Designing a minibinder against a bacterial HicA toxin

A protein surface rich in lysine, arginine and glutamine is awkward to grip: its side chains are comfortable in water, and a partner must replace the hydrogen bonds it displaces. This was the problem posed by a site on a bacterial HicA family toxin, from a type II toxin-antitoxin system. Every structure and effect on binding here came from a prediction model, so each is a plausible estimate and none is a measurement.

Target sequence: MNQKTYNDVISGKSDNNINFSDFCNLIVDLGFSFKGQKGSHKSYYHNGINERMTVQNANSKAKGYQVRQLRNIINKHSL

Starting binder, 92 residues: QKELELEAKKKLAEGMADLDEEMEDVVEIDVEEIVKGLGKPSKKEEKKIKKELKKKYKKQKKKLFLLFLEELKEEGYNLDAFKKEIDAYLNQ

Folding the sequences together gives this model.
Amino acid sequence: MNQKTYNDVISGKSDNNINFSDFCNLIVDLGFSFKGQKGSHKSYYHNGINERMTVQNANSKAKGYQVRQLRNIINKHSL
Amino acid sequence: QKELELEAKKKLAEGMADLDEEMEDVVEIDVEEIVKGLGKPSKKEEKKIKKELKKKYKKQKKKLFLLFLEELKEEGYNLDAFKKEIDAYLNQ
């Protein structure tokens, strides 16, 4: 697991500066499985906690509200 | 100022469009998974599946929109001028 990306997501101080590829890799490392893609949107689902992440590349970065979404999931489920 | 308010209006409209697109794409991803499991459903059956999935994801879109609004507020935008537009989006 990329610990720097995890820490950046958890801190809430880097929401507009998370690399998109690193963000997707972190989602998978946290136990989400890839469900599919339509256009620029990639969708992931975590069967163990019943959470979904659908994400879009925004100029090589993750979207800030989706970083906040993942942080909330991590905190809620102690991931 | 008016420039900051105009930027907020632009970002709000862009975020609404982005969330609408996100939910449409999620519906299509899930439709493709369901259709694959059923073989070759009719266009009528596929339309019914899409309608039910759109209903399911309406609540999720509202939750994501609230997170987007939190992001805008943290970036320093005042959204009071757009309360009617925000309420309309949340109540659609």

The binder's first helix lay across the target's strands, reaching Lys35, Lys38, His41, Arg52 and Thr54. Its second helix met the target helix bearing Tyr65, Arg68 and Gln69. Each step made substitutions in the parent sequence, meaning the best design up to that point.

The first step, Glu32Phe/Leu64Ile/Glu74Met, decreased predicted affinity sharply. On the binder's second helix, Met74 gave up the glutamate's salt bridge to target Arg68, while Ile64 kept the leucine's neighbours and added Arg68. On the first helix, Phe32 reached target Lys38. The pose shifted, and binder Asp18 lost its salt bridge to target Lys63. Lost charge pairing may have contributed, but no substitution could be singled out.

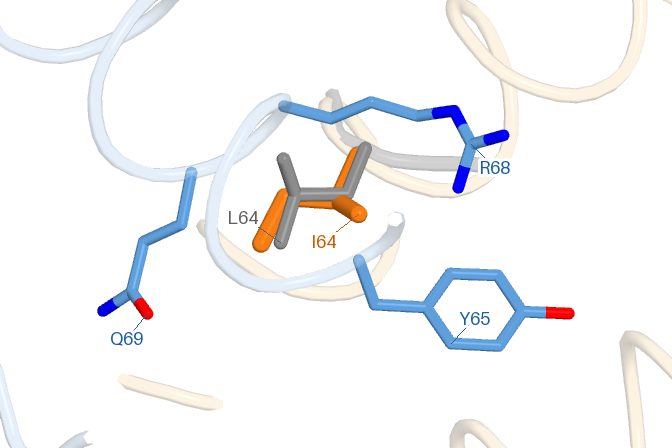
Leu64Ile beside target Tyr65, Arg68 and Gln69, with the old binder laid onto the new pose, the old side chain gray, the new one orange and target residues blue. Here and below, any dashes link polar atoms that lie close in one sampled model; the discussion ignores those that don't recur across predictions.

Glu22Asp/Asp25Ala/Ile29Val, all in the first helix, lowered predicted affinity. Asp22 kept the hydrogen bonds to target Tyr65 and Gln66 and added one to His41, but no longer reached Thr54. Ala25 lost the aspartate's hydrogen bond to target His41 and its contact with Lys38. Val29 also left target Lys38, touching Lys35 and Ser43 instead. Which exchange was costly remained unclear.

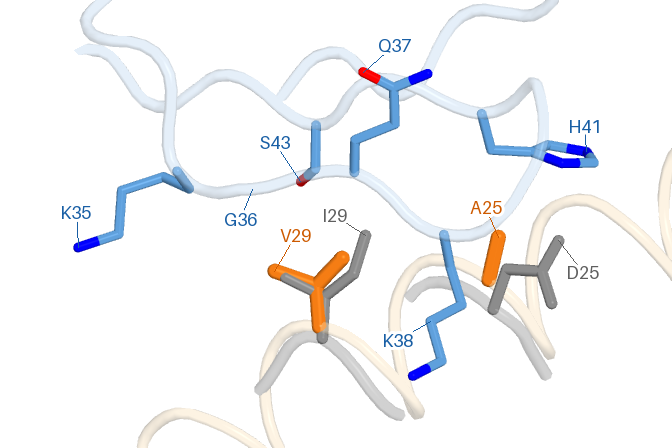
Ile29Val and Asp25Ala with target Lys35 through Lys38, His41 and Ser43.

With Ile29Tyr alone, predicted affinity fell. The isoleucine had rested along target Gly36, Gln37 and Lys38. The tyrosine left Gln37 and hydrogen-bonded to the backbone of target Lys35, which lost its salt bridge to binder Glu33. A large ring probably fitted this stretch of strand less well than a compact aliphatic group.

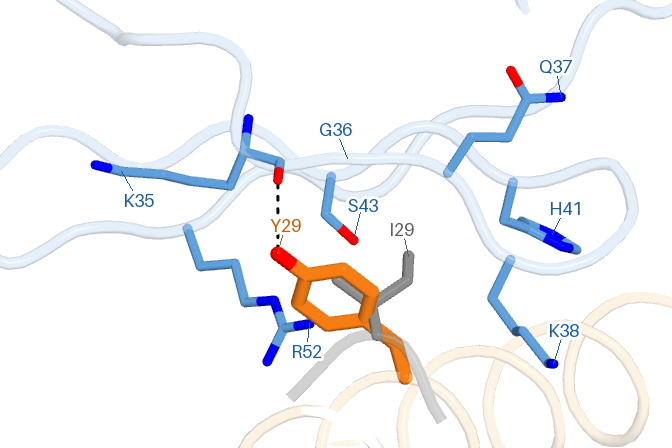
Ile29Tyr with target Lys35 through Lys38 and nearby strand residues.

Glu32Asp left predicted affinity essentially unchanged. Neither acid made steady contact with the target from this first-helix position, so shortening the side chain had little to disturb.

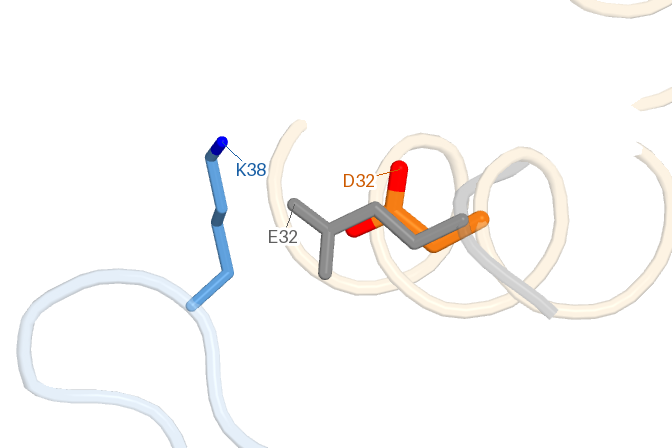
Glu32Asp with target Lys38.

Val26Trp brought a decrease in predicted affinity. The valine, on the first helix, had sat against target Arg52 and Thr54. Tryptophan spread to Lys35, Ser43 and Tyr44 and hydrogen-bonded to Thr54, but binder Glu22 lost its bond to target Gln66, and packing around target His41 loosened. The indole seemed to win its contacts at its neighbours' expense.

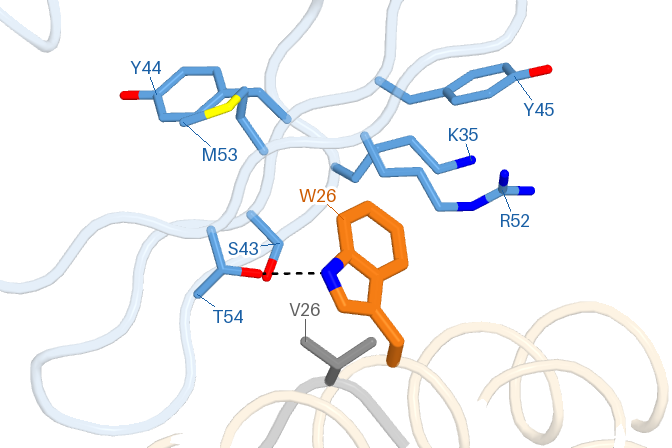
Val26Trp among target Lys35, Ser43, Tyr44, Arg52 and Thr54.

Next came Glu21Asp/Asp25Phe/Asp30Leu, and predicted affinity decreased. Phe25 covered a broad patch of the target's strands but could not keep the hydrogen bond to His41. The shorter Asp21 only grazed that histidine, and Leu30 forfeited the salt bridge to target Arg52. Added hydrophobic surface apparently failed to repay the polar interactions removed.

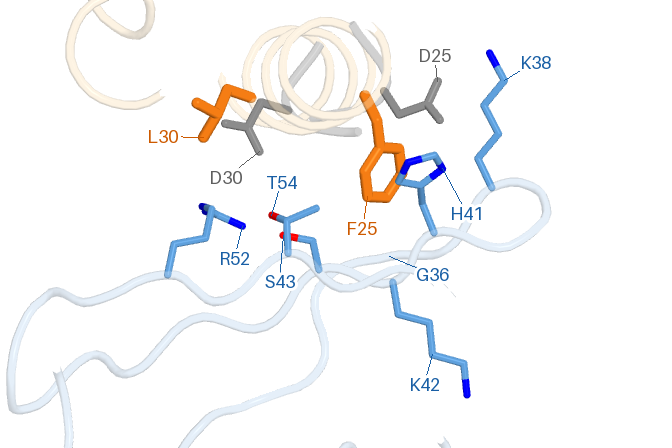
Asp25Phe and Asp30Leu with target Lys38, His41, Ser43, Arg52 and Thr54.

Leu64Tyr produced a large decrease in predicted affinity. The leucine had lain against target Tyr65 and Gln69. Its replacement hydrogen-bonded to Gln69 but lost Tyr65, and binder Glu22 lost its bond to target Gln66. This suggested that the spot between the helices suited leucine's shape, and that a new hydrogen bond was poor compensation.

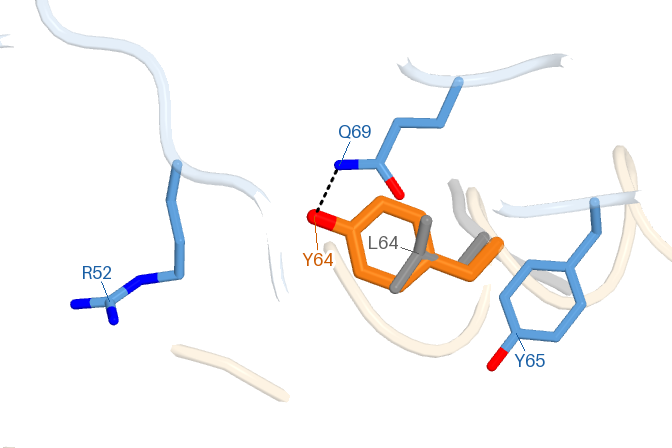
Leu64Tyr with target Arg52, Tyr65 and Gln69.

Glu22Asp/Asp25Ala/Val26Gln increased predicted affinity and replaced the starting design as the parent sequence. Gln26 preserved the valine's contacts with target Arg52 and Thr54 while hydrogen-bonding to Ser43 and Thr54. Asp22 again bonded to target His41, Tyr65 and Gln66, with Ala25 resting against His41, although binder Asp30 lost its salt bridge to target Arg52. The same substitutions at 22 and 25 had fared poorly alongside Ile29Val, which hinted that an amide suited these hydroxyl-bearing target residues. Gln26 was never tested alone, however, so the gain belonged to the combination.

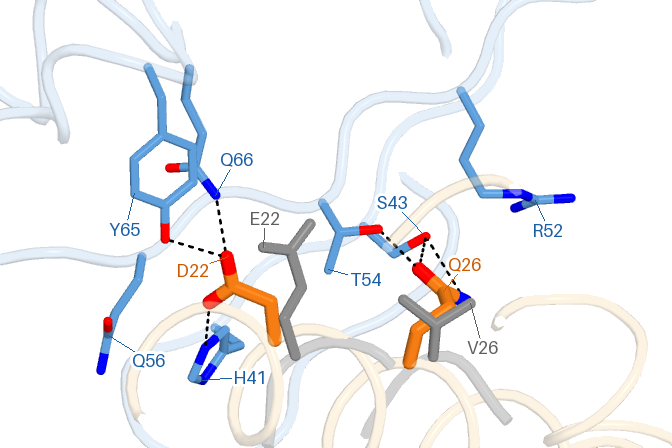
Glu22Asp and Val26Gln with target His41, Ser43, Arg52, Thr54, Tyr65 and Gln66.

On this parent sequence, Leu19Ala/Ile29Phe/Leu67Tyr decreased predicted affinity steeply. Ala19, in the first helix, no longer reached target Tyr65, which also lost its hydrogen bond to binder Asp22. Phe29 retained the isoleucine's partners, and Tyr67 added target Asn72. Uncovering Tyr65 was a plausible cause, though a ring at binder position 29 may also have hurt.

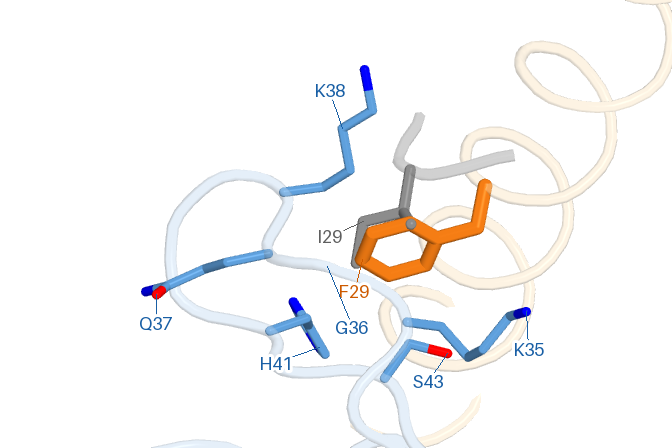
Ile29Phe with target Lys35 through Lys38, His41 and Ser43.

Leu19Ile raised predicted affinity and was carried into the parent sequence. Both isomers leaned against target Tyr65. Binder Leu64 regained contact with that ring and binder Asp30 recovered its salt bridge to target Arg52, while Gln26 lost its bond to target Ser43. Branching nearer the backbone may have improved the fit around Tyr65, although the residue's own contacts did not explain the gain.

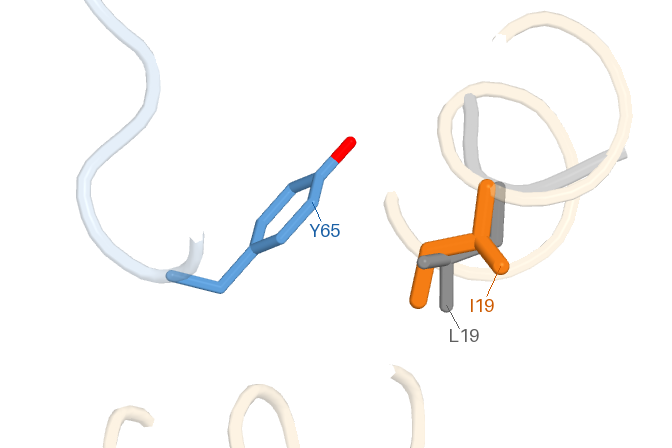
Leu19Ile beside target Tyr65.

After Asp22Ala/Phe68Ser/Glu75Lys, predicted affinity stayed about level. Ala22 surrendered hydrogen bonds to target His41, Gln56, Tyr65 and Gln66. On the second helix, Ser68 scarcely reached target Tyr65, and Lys75 lost the glutamate's bond to target Asn16. New links from binder Glu32 to target Lys38 and from binder Gln60 to the backbone of target Arg52 may have compensated, but the contacts did not explain why so much loss was tolerated. The parent sequence was retained.

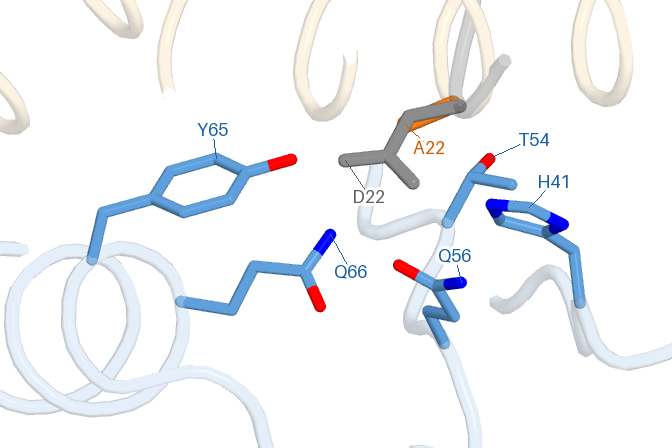
Asp22Ala with target His41, Thr54, Gln56, Tyr65 and Gln66.

Ile29Val, now by itself, made no appreciable difference to predicted affinity. Valine stayed on target Gly36 and Gln37 and traded Lys38 for Lys35 and Ser43. The strand appeared to accept either branched aliphatic residue, and isoleucine remained in place.

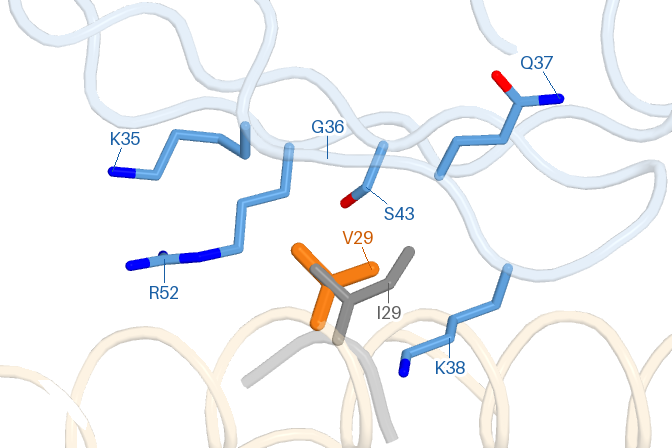
Ile29Val with target Lys35 through Lys38, Ser43 and Arg52.

With Ile29Val/Asp30Glu/Asp87Leu, predicted affinity held steady. Val29 again shifted its contacts toward target Lys35 and Ser43, and Glu30 preserved the salt bridge to target Arg52, suggesting that either acid could serve. Position 87, on the binder's third helix, had no lasting target contact before or after.

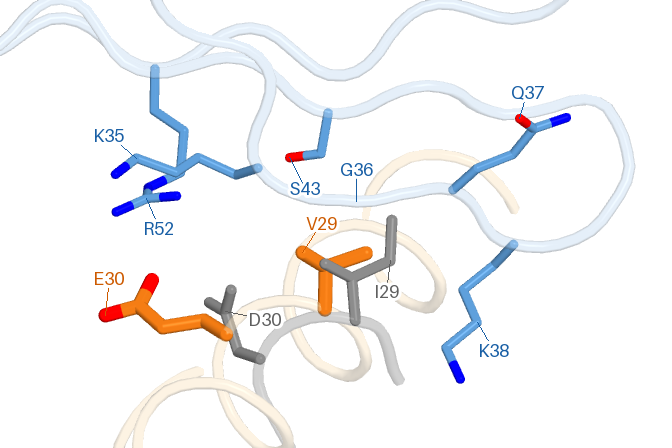
Ile29Val and Asp30Glu with target Lys35 through Lys38, Ser43 and Arg52.

Leu67Phe had little effect on predicted affinity. The ring kept the leucine's contacts with target Arg68 and Gln69 and extended along that helix to Asn72. There seemed to be room for bulk here, but no reward for it.

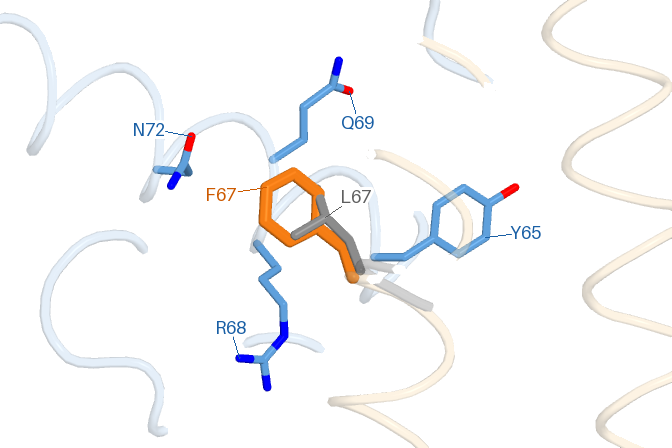
Leu67Phe with target Tyr65, Arg68, Gln69 and Asn72.

Glu32Asp/Asp87Leu/Tyr89Phe roughly matched the parent sequence in predicted affinity. Asp32 formed a salt bridge with target Lys38, which the glutamate had only brushed, while the third-helix positions stayed out of the interface. An ion pair at the rim may have gained little over hydration.

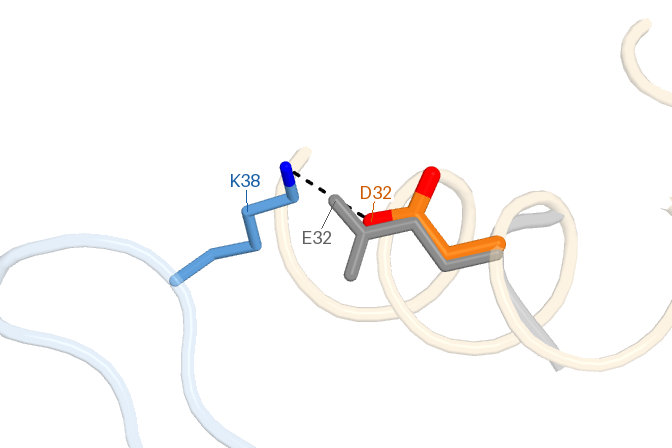
Glu32Asp beside target Lys38.

Glu74Asp left predicted affinity about where it was. The shorter acid still formed the salt bridge with target Arg68, consistent with charge mattering more than length at this position.

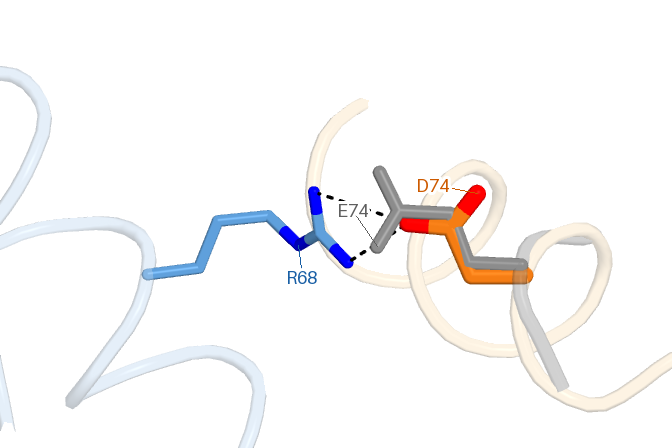
Glu74Asp with target Arg68.

The best design overall therefore carried Leu19Ile/Glu22Asp/Asp25Ala/Val26Gln. Its predicted affinity was far higher than that of the starting design, and its interface was modelled with confidence.

Final sequence: QKELELEAKKKLAEGMADIDEDMEAQVEIDVEEIVKGLGKPSKKEEKKIKKELKKKYKKQKKKLFLLFLEELKEEGYNLDAFKKEIDAYLNQ

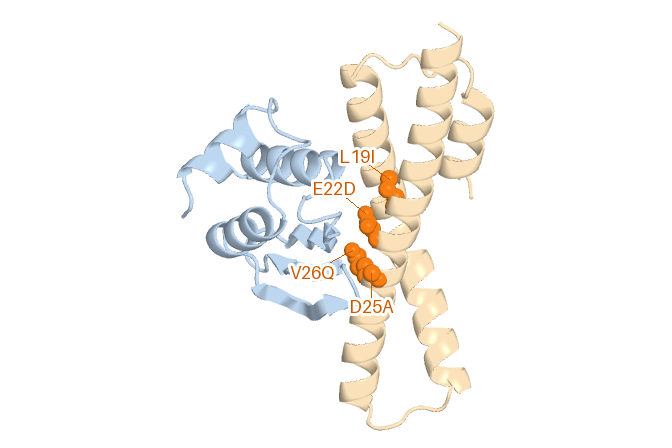
The whole final complex, with the target pale blue, the binder pale orange and the side chains that differ from the start as orange spheres.

Taken together, the predictions favored aliphatic side chains against target Tyr65, specifically binder Ile19 and Leu64. Over the target's strands they favored binder Asp22, Ala25 and Gln26 as a set, with isoleucine or valine at 29, although Asp22 was dispensable in one combination. Binder acids at 18, 30 and 33 paired with target Lys63, Arg52 and Lys35, respectively, and those at 70 and 74 with Arg68; either acid served at 30 and 74. The predictions disfavored large aromatic residues at binder positions 26, 29 and 64, even when these added a hydrogen bond. Less certainly, because other substitutions came with them, they argued against shrinking position 19, putting a ring at 25, or removing the charge at 30 or 74.